Biochemist: The target is ubiquitin-related modifier 1 homolog 1, from Brassicaceae.

Target sequence: MQLTLEFGGGLELLCDSEKIHKVNVDLPNGADSDDFTMKHLLSWVRTNLIKERPEMFMKGDTVRPGVLVLVNDCDWELSGQLDTVIEDKDVVVFISTLHGG

Starting minibinder: GEEARRTLADPSLSELEKVIRLTYILRDALRATPAGRPDVADGLDIVALARQALPFEVEPEIGRVFRQRIAKLDEMLRALQ

The predicted pose of the binder on its target:
């Protein structure tokens, strides 16, 4: 599964100061693409892209309050949050509002 | 409801943090009661409060996202009437 992941609002500092990451996420054997959700993507991002201070991005299994999550320009809060299905070639954006205040 | 009033009265929250929490209250209400709809009128009051609380000088992209989130939550509530 190929994805474009974008980080803003300072979150890019946690992942090598790169705002845009074009990644390949391998699905587990026996899972189909319809079962890959935002919860799985966040776990992958934590393991594979976050280099430091993961608490600035995530709390538990979800993003920190105040982090906006968009899937193809659609706010994840309007779809399925952690259960939002992620599809091939999706563009996922994470924006922190922490220093916007 | 009372959770919304408590949020708005909290001096430790910025205006944007208040809006964020109000949208979570609305989301949770919509997920909890699709068959029972006693909270629609309260939810629409929370929508109005969230629109009023959204800061004018927030960054344009962030403002767009919250205006769209609030508008969608309003639409979903009205569909339950």
């Amino acid at each position: 599964m190929q994805l474009t992941l974008e980080f803003g609002g300072g979150l890019e500092l946690l992942c090598d100061s790169e705002k845009i990451h074009k990644v390949n996420v391998d699905l587990p054997n026996g899972a189909d693409s319809d079962d890959f959700t935002m919860k799985h993507l966040l776990s992958w991002v934590r393991t594979n892209l976050i280099k430091e201070r993961p608490e600035m991005f995530m709390k538990g299994d979800t993003v920190r309050p105040g982090v906006l999550v968009l899937v193809n320009d659609c706010d994840w809060e309007l779809s399925g949050q952690l259960d939002t299905v992620i599809e091939d070639k999706d563009v996922v954006v994470f924006i922190s509002t922490l220093h916007g205040g | 409801g009372e959770e919304a009033r408590r949020t708005l009265a909290d001096p430790s929250l910025s205006e944007l943090e208040k809006v964020i929490r109000l949208t979570y209250i609305l989301r949770d209400a919509l997920r909890a009661t699709p068959a029972g709809r006693p909270d629609v009128a309260d939810g629409l009051d929370i929508v109005a409060l969230a629109r009023q609380a959204l800061p004018f000088e927030v960054e344009p992209e962030i403002g767009r996202v919250f205006r769209q989130r609030i508008a969608k939550l309003d639409e979903m509530l009205r569909a339950l009437q």

Structural biologist: All the structures and binding outcomes we discuss are computed, not measured.

Biochemist: The first step is E57->K, in a binder loop with no steady target contact. Tell me what it does to predicted affinity.

Structural biologist: Leaves it about unchanged. Lysine finds no partner either, probably why the charge reversal matters little. The starting sequence remains our working design.

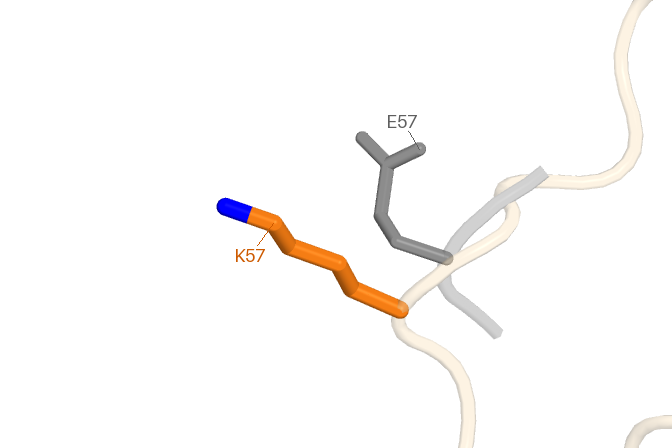
E57->K, with the old side chain gray and the new orange; target residues, blue in other close-ups, are too distant to draw. Dashes in these pictures mark polar contacts in a single prediction; the text follows the consensus of the predictions, so the two can differ.

Biochemist: In helix 4, R64 grazes target L70 and D73, while R69 salt-bridges target D75 and lies against E77. What happens to binding with R64->Y plus R69->F?

Structural biologist: It's predicted to go down. No reliable pose emerges; losing positive charge beside acidic residues is a plausible cause.

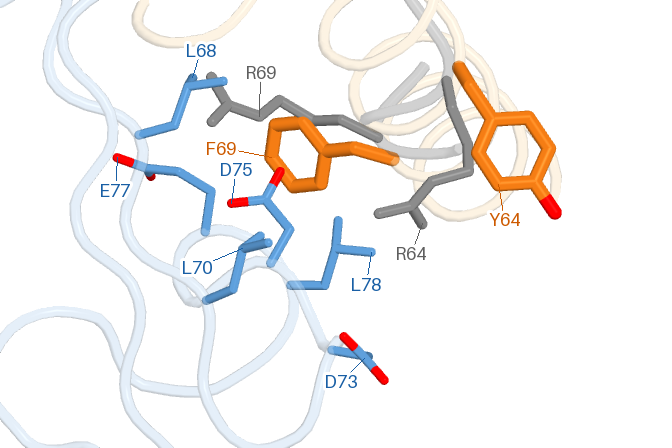
R64->Y and R69->F overlaid on the earlier pose, near target D73, D75 and E77.

Biochemist: Binder F66 rests on target L68. What verdict would you give F66->D with R69->H, which replaces that salt-bridging arginine?

Structural biologist: Unfavourable; predicted binding falls. The placement is uncertain. Putting a carboxylate beside leucine or losing the bridge could each be responsible.

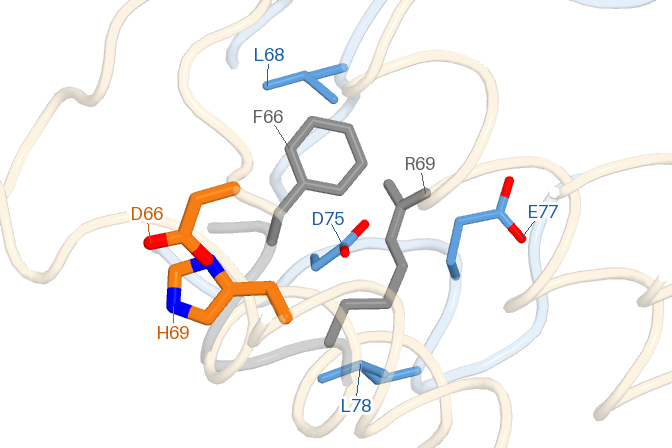
F66->D and R69->H overlaid on the earlier pose, near target L68, D75 and E77.

Biochemist: Assume V65->M is introduced, where helix 4 meets target L68 and L70. Is binding predicted to drop?

Structural biologist: Yes, it is. The new contacts are unclear, but methionine may be too long for a spot that suits compact valine.

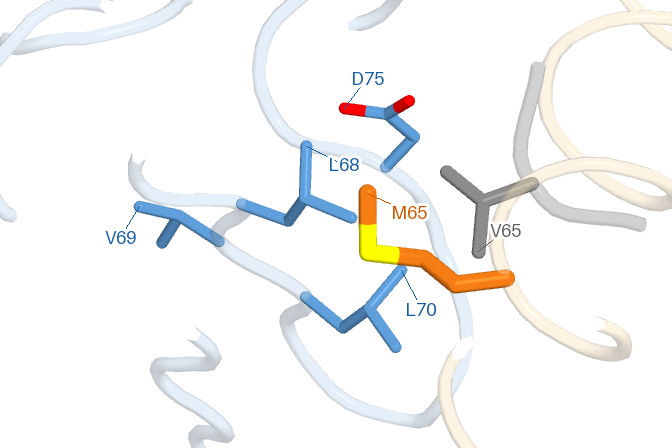
V65->M beside target L68, L70 and D75.

Biochemist: Could S12->E in a loop, with T23->V in helix 2, weaken the interaction? Neither original residue steadily touches the target.

Structural biologist: Yes, the modelled interaction weakens. There's no dependable pose, and the contacts don't explain the loss.

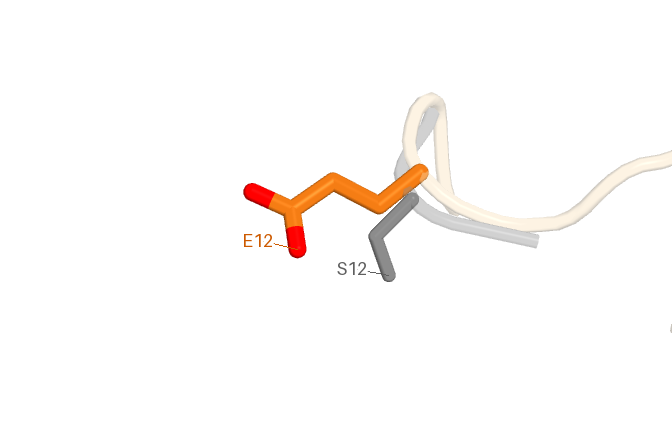
S12->E overlaid on the earlier pose, with no target residue close enough to draw.

Biochemist: In helix 4, I62 sits against target L68 and T97, and R64 skims L70 and D73. What is the expected outcome of I62->M with R64->K?

Structural biologist: Diminished binding is expected, with no clear docking position. Lysine keeps the charge, so altered shape at either site may be the cause.

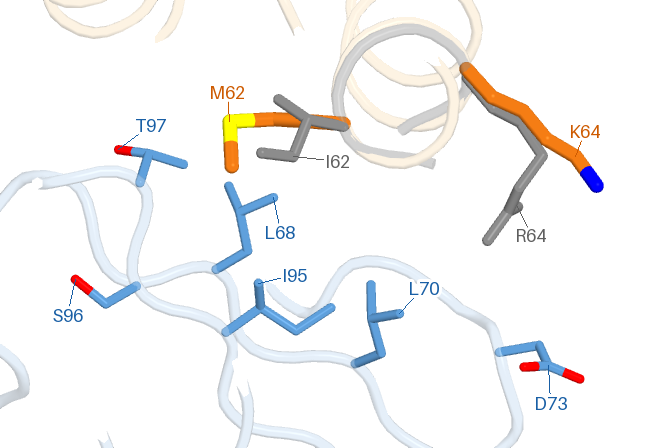
I62->M and R64->K overlaid on the earlier pose, near target L68, D73 and T97.

Biochemist: Tell me what I62->R alone, at that same contact with target L68 and T97, does to affinity.

Structural biologist: Lowers it, in the prediction. The geometry is unsettled, but a long, charged side chain probably suits this largely nonpolar patch poorly.

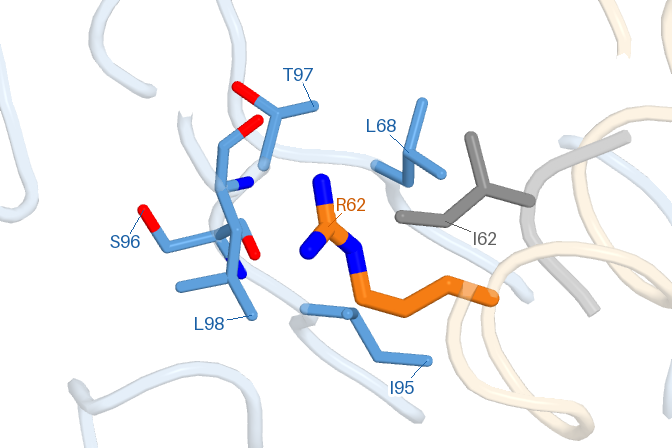
I62->R beside target L68, I95 and T97.

Biochemist: What happens with R69->N alone, changing the binder's partner for target D75 and E77?

Structural biologist: Computed binding goes down. I can't place the variant reliably, but short, neutral asparagine cannot form a salt bridge, which suggests the arginine's bridge matters.

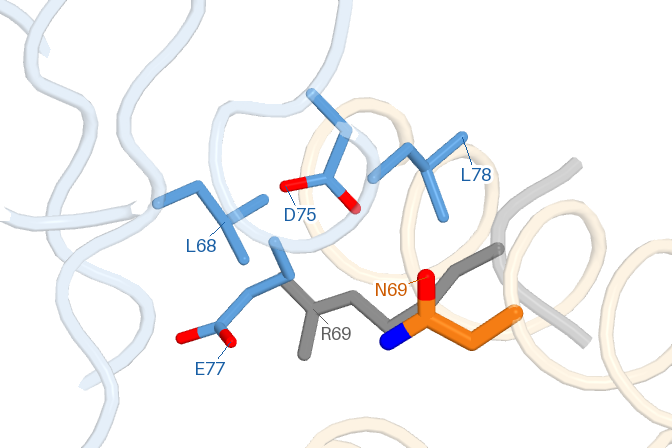
R69->N overlaid on the earlier pose, near target D75 and E77.

Biochemist: Q68, in helix 4, only brushes target L78. Your verdict on Q68->A?

Structural biologist: Neutral; predicted binding is flat. Alanine brushes the same leucine, so glutamine seems to add little here. We still carry no mutations forward.

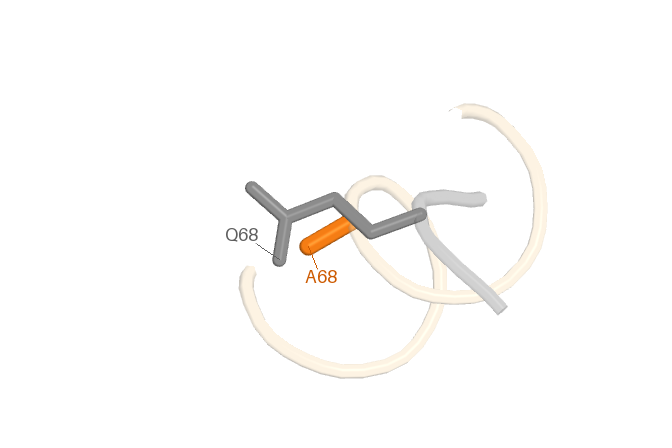
Q68->A, with no target residue close enough to draw.

Biochemist: Assume V65->N replaces the binder valine lying on target L68 and L70. Is binding predicted to drop?

Structural biologist: Yes, and no convincing pose appears. A polar amide is probably a poor neighbour for leucines. Taken with methionine, this suggests the position needs something both small and nonpolar.

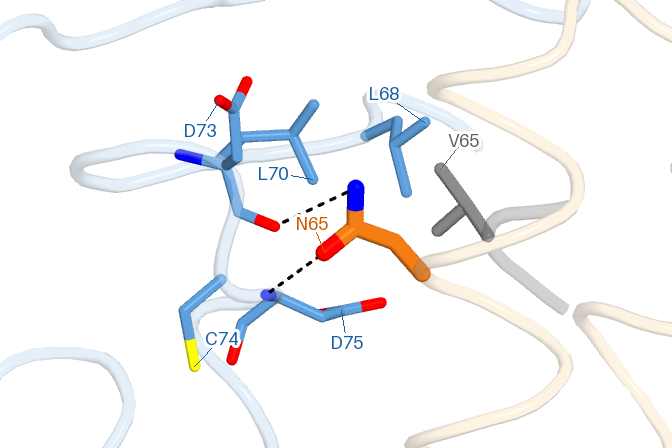
V65->N beside target L68, L70 and D75.

Biochemist: Could F66->I, replacing the helix 4 ring against target L68, weaken the interaction?

Structural biologist: Unlikely; it's predicted to strengthen it, and joins the working design. Isoleucine only grazes that leucine, but binder I20 now meets target T97. The smaller hydrophobic residue may let neighbours settle closer.

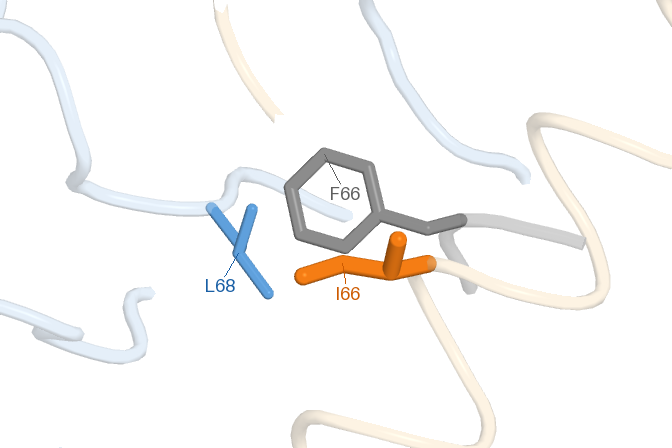
F66->I beside target L68.

Biochemist: Binder I62 now lies against target I95 and T97. What do you expect from I62->V?

Structural biologist: About the same predicted binding, so isoleucine stays. Valine rests on target L68. Unlike methionine or arginine, it keeps a compact, branched shape, which may be enough.

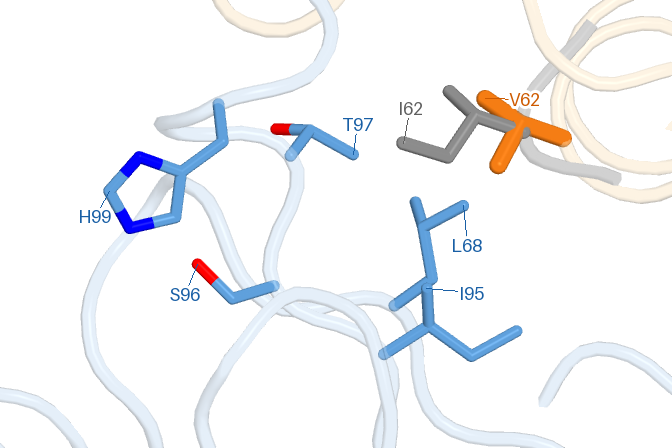
I62->V beside target L68, I95 and T97.

Biochemist: L73, in helix 4, leans on target L78. Tell me what L73->A does to affinity.

Structural biologist: Leaves it level in the model, so it isn't kept. That contact disappears, perhaps offset elsewhere: binder Y24 and R64 gain hydrogen bonds to the target backbone at P65 and D73, respectively.

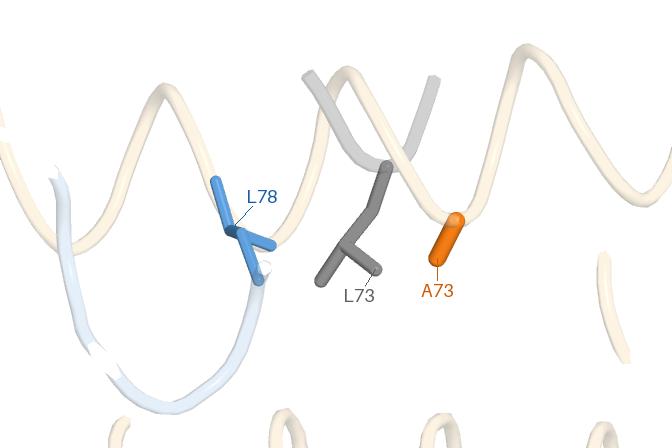
L73->A beside target L78.

Biochemist: Y24, in helix 2, lightly touches target G66 and E77, while binder R69 still bridges to target D75. What happens with Y24->N plus R69->E?

Structural biologist: Predicted binding falls sharply, leaving no trustworthy pose. Glutamate would likely repel target D75 and E77, though losing the ring may contribute too.

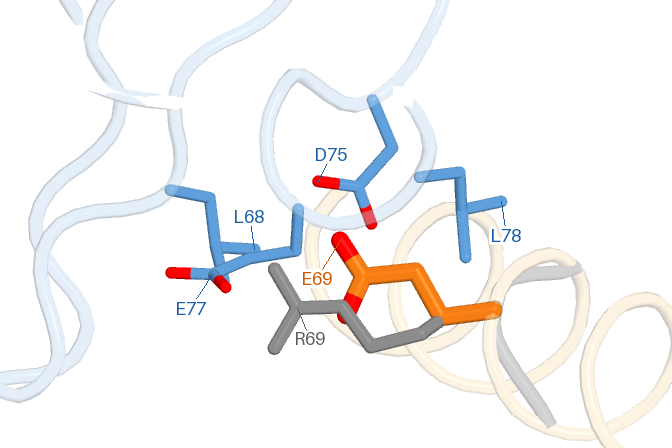
R69->E overlaid on the earlier pose, near target D75 and E77.

Biochemist: What verdict would you give R69->K, at that same contact with target D75 and E77?

Structural biologist: Strongly unfavourable for computed binding. The pose is unresolved, but charge alone seems insufficient. Arginine's reach and its flat, hydrogen-bonding guanidinium group may both matter.

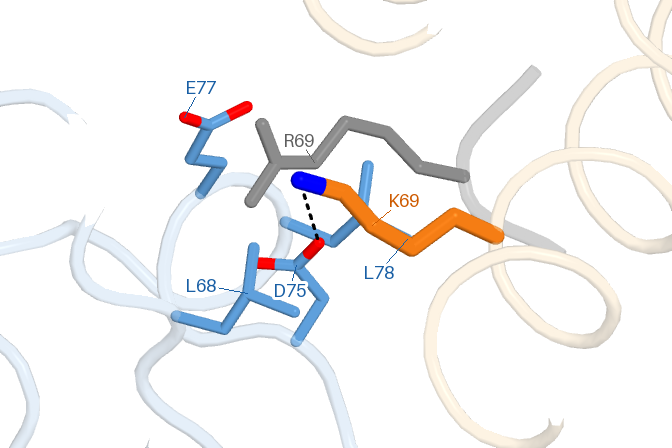
R69->K beside target D75 and E77.

Biochemist: Assume L73->Y replaces the binder leucine touching target L78. Is binding predicted to drop?

Structural biologist: No, it's predicted to rise substantially, and the working design takes it. Tyrosine only skims target E77 and L78, while binder E17 gains contact with target L98. Those modest changes don't explain so large a gain.

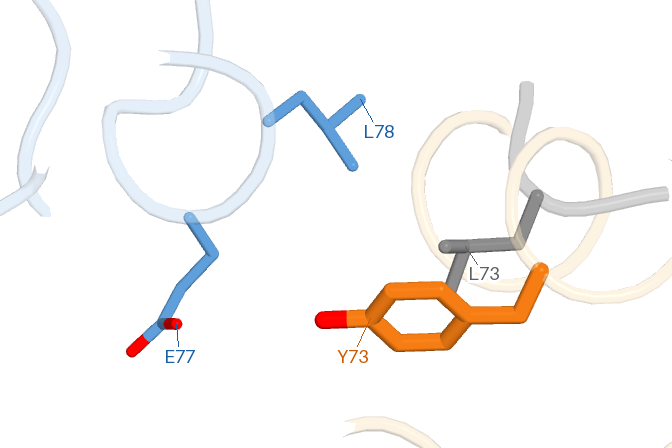
L73->Y beside target E77 and L78.

Biochemist: In helix 2, L16 contacts target T97, while Y24 now rests on target P65 and hydrogen-bonds to the G66 backbone. Could L16->Q with Y24->F weaken the interaction?

Structural biologist: Unlikely; the prediction is much stronger binding, and both are carried forward. The pose shifts. Binder Q16 has no steady contact, while F24 nestles against target G66, L68, T97, H99 and G101. Binder I20 gains target H99, and binder R27 hydrogen-bonds to the target's P65 backbone, still touching E77 but losing their salt bridge. Binder E17 and R31 lose their links to target L98 and Q81, respectively. Removing the hydroxyl may let the ring bury itself better, but neither mutation can be credited alone.

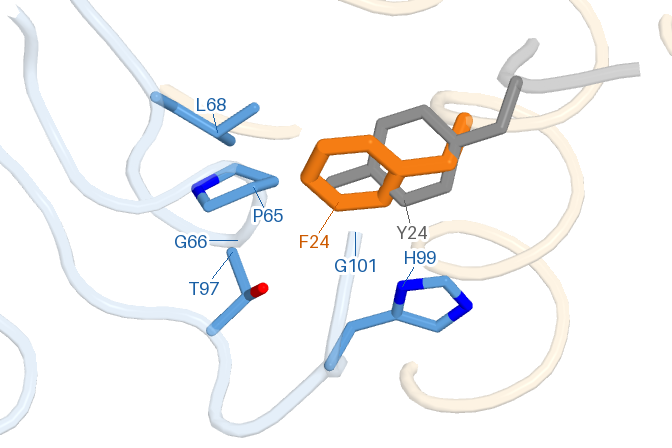
Y24->F, with the old binder overlaid on the new pose, near target G66, L68, T97, H99 and G101.

Biochemist: In helix 4, E61 touches target I95 and sits near the like-charged E6, while R64 now salt-bridges target D73. What is the expected outcome of E61->R with R64->Y?

Structural biologist: Essentially unchanged predicted binding, so neither is adopted. Binder R61 bridges to target E6 and D73 and lies across L70, V93 and I95. Binder Y64 contacts target L70 and D73 without the old bridge, so gains and losses may cancel.

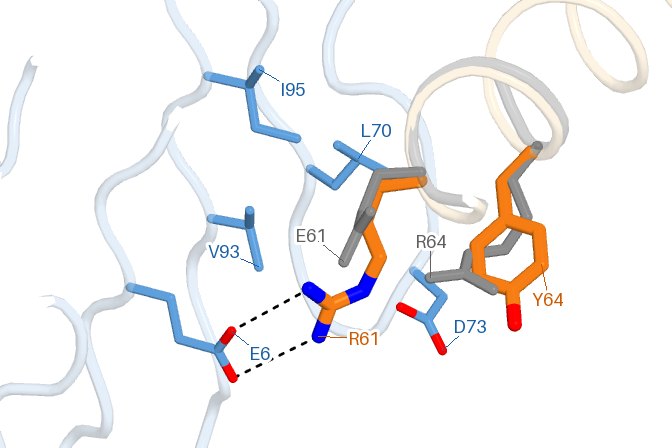
E61->R and R64->Y beside target E6, L70, D73 and I95.

Biochemist: Binder Q68 now hydrogen-bonds to the target backbone at D73 and D75 and rests on L78. Tell me what Q68->F does to affinity.

Structural biologist: Lowers it greatly, by prediction. The ring contacts target C74, D75 and L78 but cannot make those hydrogen bonds. The earlier tolerance of alanine probably reflects their absence in the starting design.

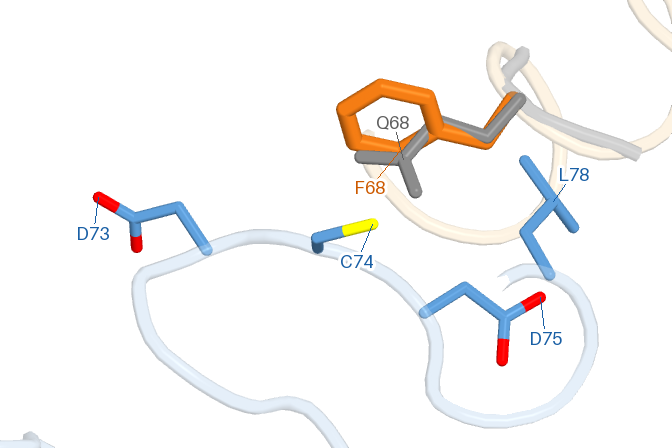
Q68->F beside target D73, C74, D75 and L78.

Biochemist: Which design comes out best overall?

Structural biologist: The one carrying L16->Q, Y24->F, F66->I and L73->Y, with a confidently modelled interface and far better predicted binding than the start.

Its sequence: GEEARRTLADPSLSEQEKVIRLTFILRDALRATPAGRPDVADGLDIVALARQALPFEVEPEIGRVIRQRIAKYDEMLRALQ

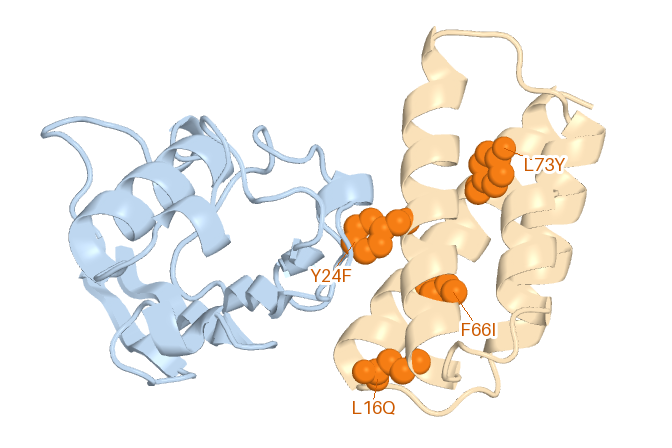
The final complex, target pale blue and binder pale orange, with side chains that differ from the start as orange spheres.

Biochemist: So what does this target want from a binder?

Structural biologist: On helix 4, the predictions favor arginine at 69 against target D75 and E77, compact nonpolar residues at 62 and 65 near target L68, and, in the final pose, glutamine at 68 to hydrogen-bond with the target backbone. They also favor isoleucine at 66 and tyrosine at 73, despite little direct contact.

On helix 2, the favored design sets I20 and F24 against the target's C-terminal stretch around T97 and H99, with glutamine accompanying them at 16. Binder R27 hydrogen-bonds to the target backbone, and R31 salt-bridges target E77.

The predictions argue against replacing binder R69, even with lysine, and against arginine at 62, longer or polar residues at 65, or trading the hydrogen bonds at 68 for a hydrophobic ring.